Biochemist: The target is a peptidylprolyl isomerase from Oomycota: MAPPHSPEAEHIELETTKPGDGTNFPKDGDTVRVHYIGKLADGTLFDSSRERGRTFEFLARVGAGQVIRGWDDGIKRMSKGQIARLALPPSFAYGEHGYPPIIPQHATLYFEIELLTYYTPPPRN

The starting minibinder is: MSYDERNAKNAKLSIKALEIVKSLMGKKSKKEIEKTITKFFNENGASEPYQYVFMSELRKVIAQ

Predicted structure:
């Protein structure tokens, strides 16, 4: 019998198209402001903040669940001002369930994300 | 809740939302359908990014 093997670790792919400042990276718990375009493998656009005409803000916190896993992981690898293309395997996106009817099951998603700015929210008691 | 559990929940919600859209198409205006679907997602705790994905596709379908 073949011995069991751990599955190979999946990873996101990130390709810089415009460099950021290389020093100001969002930290866990920061609020991040972006523009983005999301496409399926066949080029179908499924979401775009640029089409909405306004930026999108979200809490960048591991496990917070405001965004898909690949965004939580990927945004912390980007510095302020950076534009990057991300390829998210299904485990970093909508997984085996997809998001009917737009995102198929087991879909790899492609994003272009621009990190505009971020800030640390005021402390809480 | 894990990412996988959240994805499963949101997929079920999108299916229910599609059923609601189907029941209202041809009977309600685009604006009324969008308002109903937004209320449904808010009541069920779907975060804004998931709502944006659904609403973006809904608007394209209804506009045609």
């Amino acid at each position: 019998m073949a011995p069991p093997h751990s599955p190979e670790a999946e990873h996101i792919e990130l390709e810089t198209t415009k460099p950021g400042d290389g020093t100001n990276f969002p930290k866990d718990g920061d609020t991040v402001r972006v523009h983005y375009i999301g496409k399926l493998a066949d080029g179908t656009l499924f979401d775009s903040s640029r089409e909405r005409g306004r930026t999108f803000e979200f809490l960048a916190r591991v496990g917070a669940g405001q965004v898909i896993r690949g965004w939580d992981d990927g945004i912390k690898r980007m510095s302020k001002g950076q534009i990057a293309r991300l390829a998210l395997p299904p485990s970093f996106a909508y997984g085996e369930h997809g998001y009917p009817p737009i995102i198929p099951q087991h879909a790899t998603l492609y994003f272009e994300i621009e990190l505009l700015t971020y800030y640390t929210p005021p402390p809480r008691n | 809740m894990s990412y996988d559990e959240r994805n499963a929940k949101n997929a079920k919600l999108s299916i229910k939302a599609l059923e609601i859209v189907k029941s209202l198409m041809g009977k309600k205006s685009k604006k009324e359908i969008e308002k109903t679907i937004t209320k449904f997602f808010n009541e069920n705790g779907a975060s804004e990014p998931y709502q944006y994905v659904f609403m973006s596709e809904l608007r394209k379908v209804i506009a045609q």

All structures and binding effects here, however plausible, are computed rather than measured.

The first trial is Y50F. In the binder's third helix, Tyr50 rests against target Tyr94 and Tyr99, and its backbone hydrogen-bonds to Tyr99. Does the variant retain less affinity than the starting design?

Structural biologist: Yes, it is predicted to retain less, and no reliable bound arrangement emerges. Phenylalanine keeps the ring and backbone, so the hydroxyl seems to matter, though the contacts don't show why. The start remains the running best.

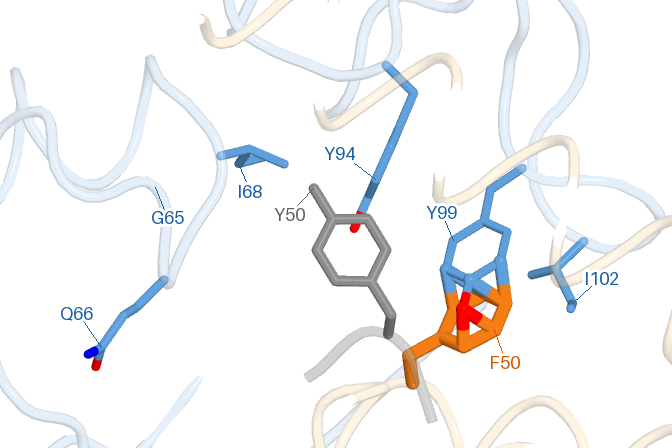
Y50F, with the old side chain gray, the new one orange, and target residues, including Tyr94 and Tyr99, blue. Each close-up shows one of several predicted models, with close polar atoms joined by dashes; the description keeps to bonds found in a majority of the models.

Biochemist: In the binder's first helix, Asp4 only grazes target His97. Does binding survive D4G intact?

Structural biologist: No, predicted binding weakens sharply, and the binder cannot be placed with confidence. So faint a contact hardly explains that. Glycine's flexibility may loosen the start of the helix in this design. Asp4 stays.

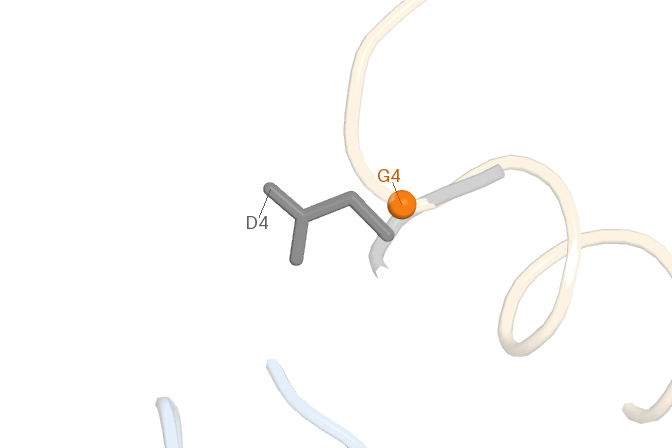
D4G laid onto the earlier design's pose, with no target residue near enough to draw.

Biochemist: Binder Val53, in the third helix, nestles against target Asp47, Tyr99 and Ile102. My colleague thinks V53S binds more poorly than the running best. Is that true?

Structural biologist: Yes, the predictions side with your colleague by a wide margin, and give no dependable complex. A small polar serine probably cannot replace valine's nonpolar packing, so valine is kept.

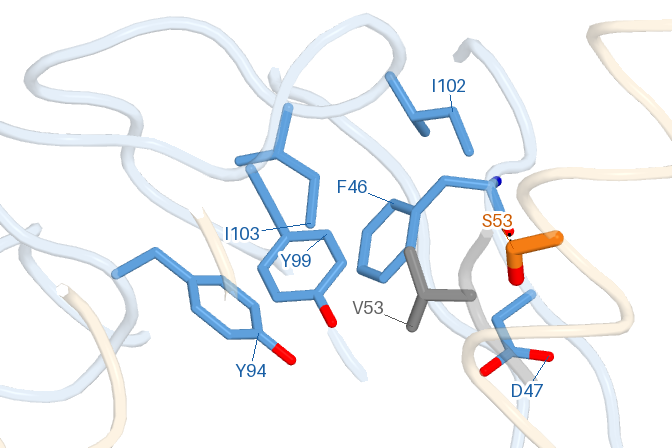
V53S among target residues including Asp47, Tyr99 and Ile102.

Biochemist: Near the binder's N-terminus, Tyr3 lies against target Arg69 and hydrogen-bonds to Asp72. Does Y3W compromise binding relative to the running best?

Structural biologist: Yes, modelled binding suffers badly, and the binder's position becomes uncertain. Tryptophan is aromatic too, but it lacks the hydroxyl that likely pairs with Asp72, and it may be too bulky. The mutation is dropped.

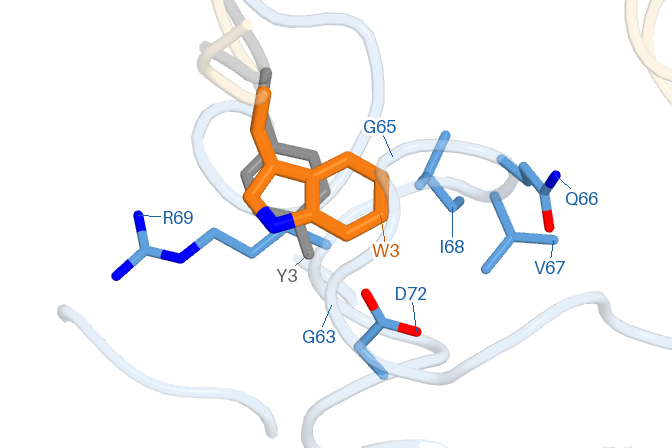
Y3W near target residues including Ile68, Arg69 and Asp72.

Biochemist: Binder Asn7, in the first helix, hydrogen-bonds to the backbone of target Ala93 and touches Tyr94. Does N7V retain less affinity than the running best?

Structural biologist: Yes, far less is predicted, with no trustworthy binding mode. Valine's side chain cannot make that hydrogen bond, and its branched shape suits helices poorly. Either could contribute, and Asn7 remains.

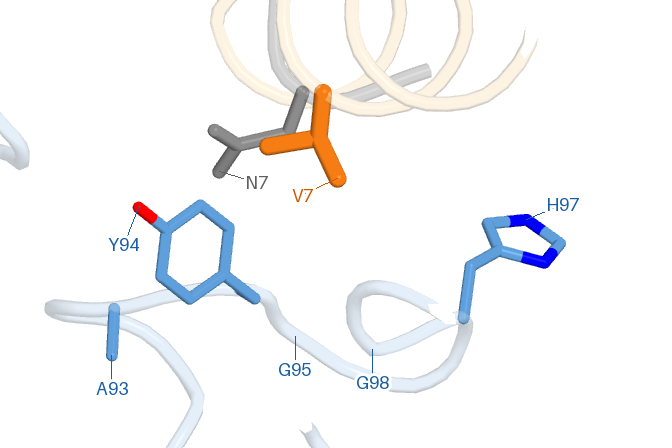
N7V beside target residues including Ala93, Tyr94 and His97.

Biochemist: D4S returns to binder Asp4 and its glancing contact with target His97. Does binding survive intact?

Structural biologist: Yes, it is computed to be about the same. Serine has no stable target contact, and binder Arg6 loses its hydrogen bond to the backbone of target Gly65. The carboxylate looks dispensable, which suggests that glycine's trouble lies in the backbone. With no gain, the running best stands.

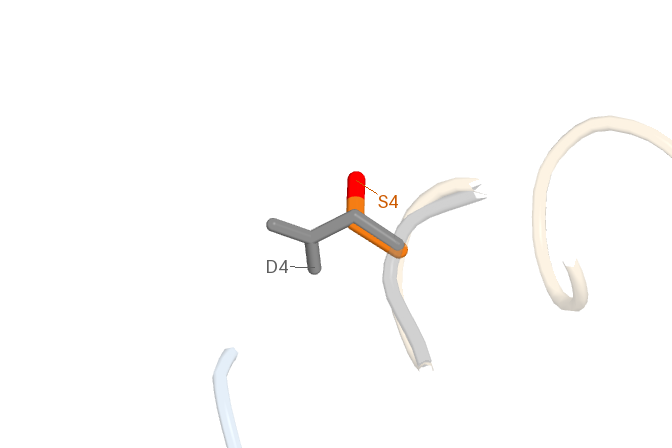
D4S, with no target residue close enough to be shown.

Biochemist: Binder Ser14, in the first helix, touches target Tyr99 and hydrogen-bonds to the backbone of Pro100. Does S14I bind more poorly, as my colleague suspects?

Structural biologist: Yes, much more poorly in the prediction, which yields no convincing placement. Isoleucine removes the hydroxyl and probably crowds a spot where the helix runs close to the target's loop. Serine stays.

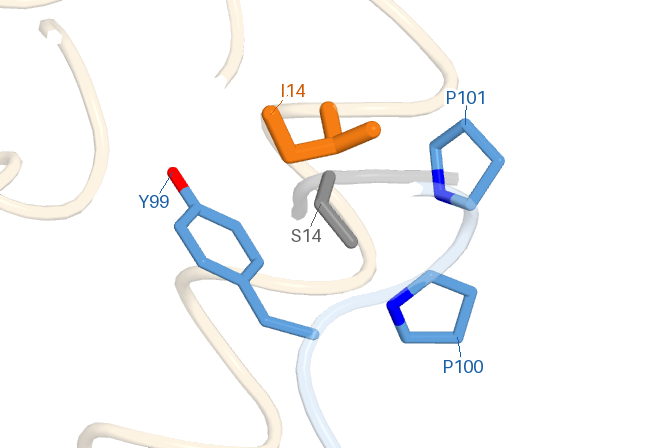
S14I next to target Tyr99, Pro100 and Pro101.

Biochemist: Y3S puts a small side chain where binder Tyr3 meets target Arg69 and Asp72. Does it compromise binding?

Structural biologist: Yes, the expected loss is large, and the bound structure is uncertain. Serine has a hydroxyl but presumably cannot reach Asp72 or cover Arg69. Taken with Y3W, this suggests that the site needs both tyrosine's ring and the hydroxyl at its tip. The start is still the running best.

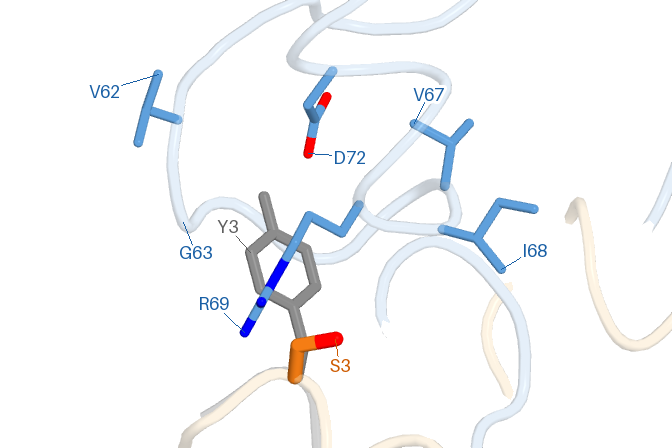
Y3S laid onto the earlier design's pose, near target residues including Arg69 and Asp72.

Biochemist: Binder Pro49, early in the third helix, leans on target Phe56. Does P49F retain less affinity than the running best?

Structural biologist: No, it is predicted to hold far more. Phe49 sits against target Phe58, Val67, Ile68 and Trp71, apparently filling a hydrophobic pocket that proline cannot reach. Elsewhere, binder Ser56 gains a hydrogen bond to the backbone of target Phe46, while binder Val53 loses touch with target Ile102. This variant becomes the running best.

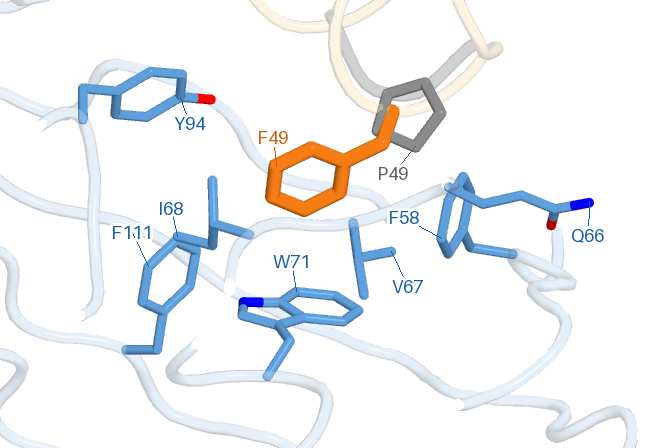
P49F among target residues including Phe58, Val67, Ile68 and Trp71.

Biochemist: In that design, binder Glu57 lies farther along the third helix, against target Pro101 and Ile102. Does binding survive E57F intact?

Structural biologist: Yes, and predicted binding improves. Phe57 touches the same two residues, whose nonpolar surfaces likely suit a ring better than a carboxylate. Binder Val53 regains target Ile102, and binder Ser56 shifts its hydrogen bond from target Phe46 to Asp47. One possible cost is that binder Arg59 now approaches the likewise positive target Arg52. The running best is now P49F+E57F.

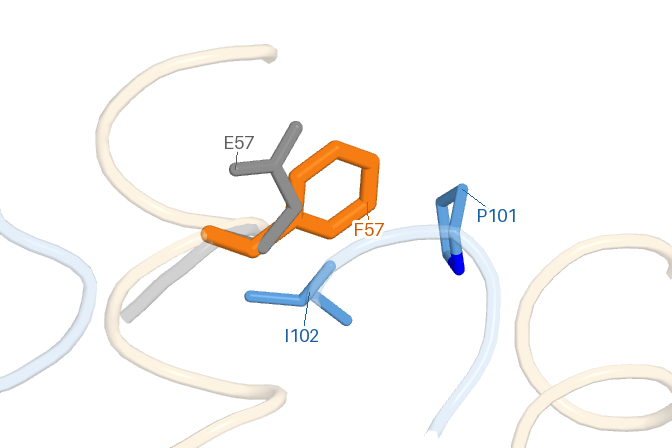
E57F beside target Pro101 and Ile102.

Biochemist: Binder Tyr52, also in the third helix, contacts target Arg52, Phe56 and Phe58. My colleague expects Y52N to bind more poorly than the running best. Is that so?

Structural biologist: No, modelled binding is comparable. Asn52 keeps only target Arg52, but binder Glu48 and Phe49 pick up target Phe56, with Phe49 letting go of target Phe58. Those neighbours may make up for the missing ring. The mutation is not carried forward.

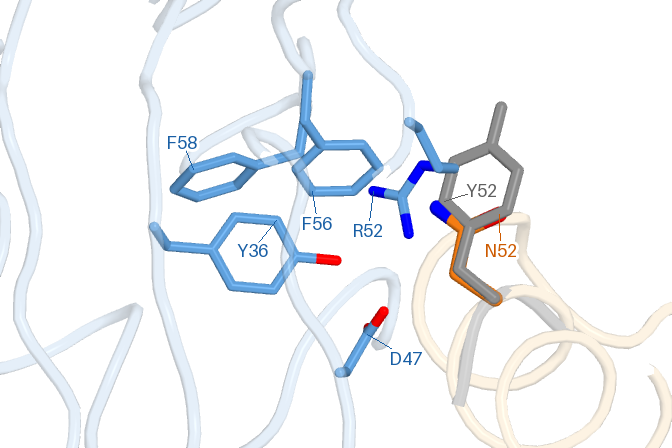
Y52N near target residues including Arg52, Phe56 and Phe58.

Biochemist: Binder Asn10, in the first helix, rests on target Tyr99. Does N10E compromise binding?

Structural biologist: No, it is predicted to match the running best. Glu10 also rests on Tyr99, so this contact seems to tolerate a charge. Binder Tyr3 adds packing with target Asp72, while binder Arg6 loses packing with target Gly65 and binder Ser56 loses its hydrogen bond to target Asp47. Asn10 is kept.

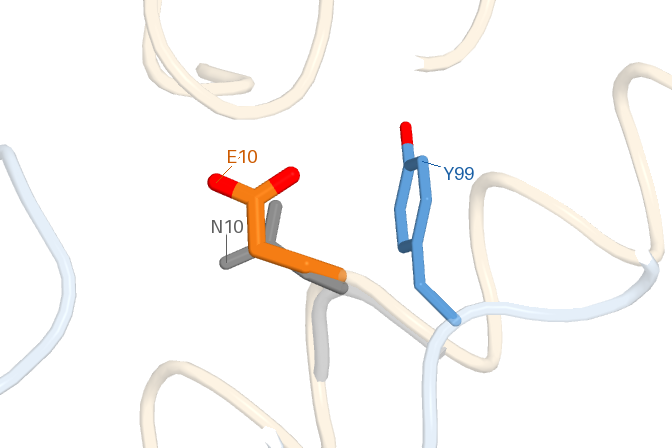
N10E beside target Tyr99.

Biochemist: Y52D puts an acid where binder Tyr52 meets target Arg52, Phe56 and Phe58. Does this variant retain less affinity?

Structural biologist: No, computed affinity is about the same. Asp52 lies against target Arg52 and forms salt bridges with it and Arg54. Binder Glu48 and Phe49 again pick up target Phe56. However, binder Phe49 and Tyr50 lose packing with target Phe58 and Tyr99, respectively, and binder Arg6 loses its hydrogen bond to target Gly65. The changes may cancel, or the salt bridges may add little in water. Tyr52 stays.

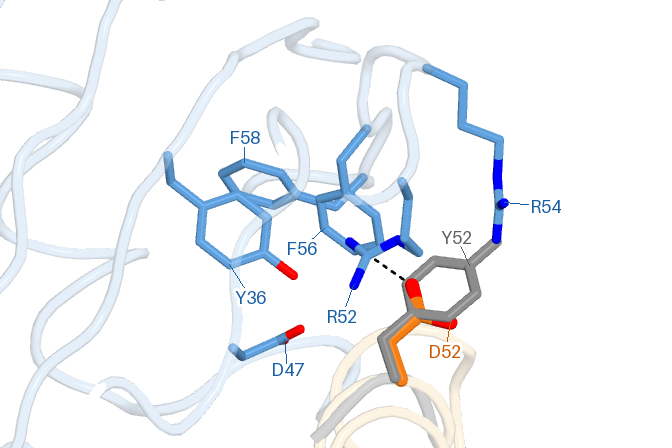
Y52D near target residues including Arg52, Arg54 and Phe56.

Biochemist: Binder Leu18, farther along the first helix, touches target Pro101. Does binding survive L18W intact?

Structural biologist: Yes, it is predicted to be intact, though no better. Trp18 keeps the Pro101 contact, binder Phe54 gains target Ile102, and binder Asp4 parts from target Glu96 and His97. There seems to be room for a bigger side chain but no reward for it, so leucine remains.

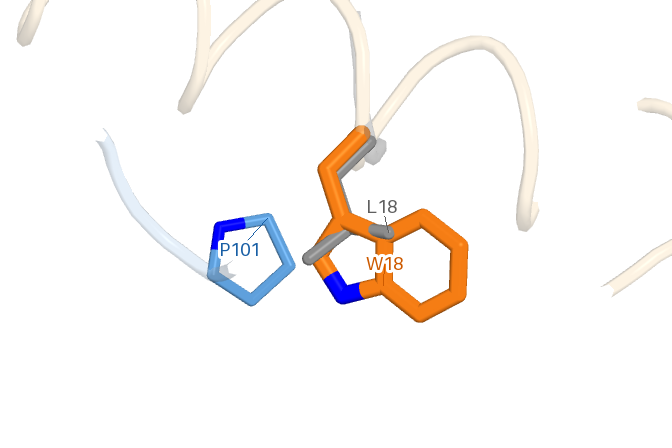
L18W next to target Pro101.

Biochemist: In the running best, binder Asp4 hydrogen-bonds to target His97 and sits near the negative charge of Glu96. My colleague thinks D4G binds more poorly in this background. Does it?

Structural biologist: No, predicted binding is comparable this time. Glycine makes no lasting target contact, so losing a repulsion may offset losing a hydrogen bond. The same mutation is very damaging in the starting design; perhaps the interface with Phe49 and Phe57 can absorb a more flexible helix end. The running best is unchanged.

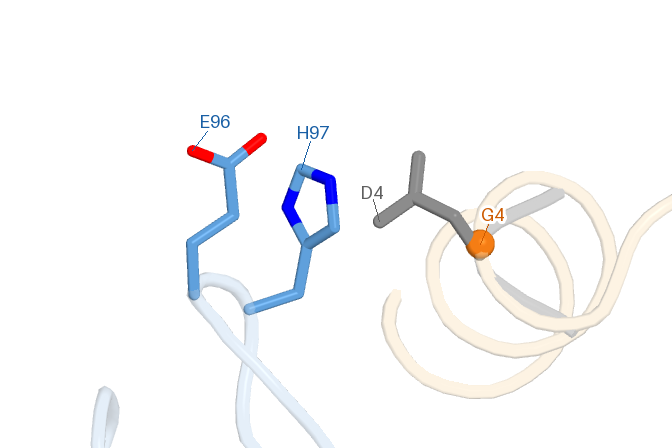
D4G near target Glu96 and His97.

Biochemist: Binder Ala11, in the first helix, just brushes the target loop from His97 to Pro100. Does A11F compromise binding?

Structural biologist: Yes, modelled binding is weaker. Phe11 presses on target His97 and Pro100, and binder Ser14 and Leu18 also gain packing with Pro100. But binder Asp4 and Ala8 lose their contacts with His97, and Asp4 moves away from target Glu96. The ring probably wedges into a tight gap and shifts the helix against the loop. Alanine is retained.

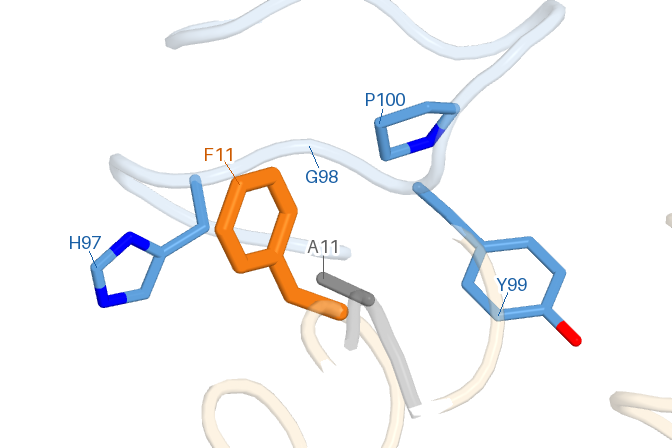
A11F against target His97, Gly98, Tyr99 and Pro100.

Biochemist: Binder Arg6, in the first helix, lies on target Gly65 and hydrogen-bonds to its backbone. Does R6Y retain less affinity than the running best?

Structural biologist: No, it is expected to retain about as much. Tyr6 hydrogen-bonds to the backbone of target Gly63 and covers Ala64 and Gly65, plausibly an equivalent grip. Binder Tyr3 and Phe49 gain packing with target Asp72 and Phe56, respectively. Meanwhile, binder Phe49 and Tyr52 lose target Phe58, and binder Ser56 loses its hydrogen bond to target Asp47. Arg6 stays.

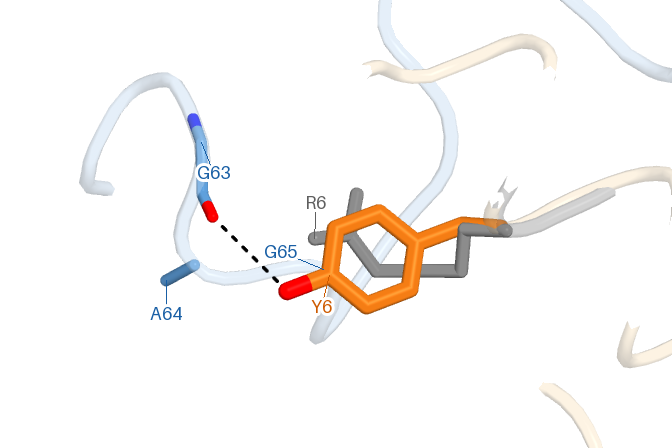
R6Y beside target Gly63, Ala64 and Gly65.

Biochemist: L18M replaces the binder leucine that touches target Pro101. Does binding survive intact?

Structural biologist: Yes, the prediction is essentially unchanged. Met18 touches Pro101, as leucine and tryptophan do, which suggests that various nonpolar side chains serve equally well. The mutation is not adopted.

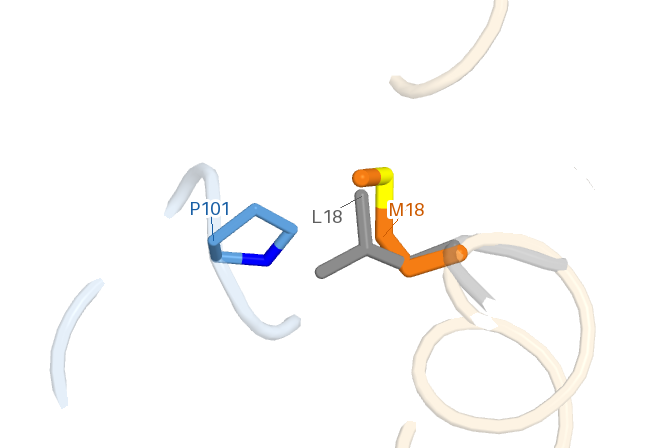
L18M next to target Pro101.

Biochemist: Which design is best overall?

Structural biologist: It is P49F+E57F, which has a confidently modelled interface and is predicted to bind far better than the start. Its sequence is: MSYDERNAKNAKLSIKALEIVKSLMGKKSKKEIEKTITKFFNENGASEFYQYVFMSFLRKVIAQ

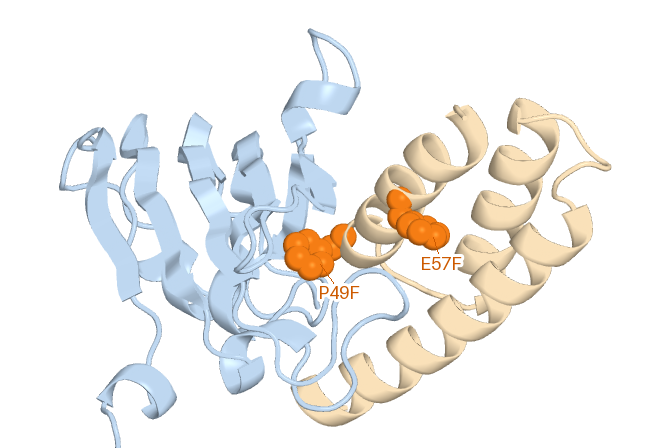
The whole final complex, with the target pale blue, the binder pale orange, and the P49F and E57F side chains as orange spheres.

Biochemist: What does this target want from a binder?

Structural biologist: The predictions favor two aromatic side chains on the binder's third helix. Phe49 brings the larger gain, in the pocket formed by target Phe58, Val67, Ile68 and Trp71, and Phe57 covers target Pro101 and Ile102. Between them, judging from trials on the starting design, the binder does best with tyrosine at 50 and nonpolar valine at 53.

On the first helix, those trials favor well-fitted hydrogen bonds: binder Tyr3 to target Asp72, and binder Asn7 and Ser14 to the target backbone at Ala93 and Pro100. Binder positions 6, 10, 18 and 52 accept the alternatives tried, but none improves predicted binding, even with new salt bridges.

The changes to avoid are adding bulk at binder positions 11 and 14, removing the hydrogen-bonding groups at 3, 7, 14 and 50, and shrinking 3 or 53 to serine. Glycine at 4 is a risk, tolerated here only once both new phenylalanines are in place.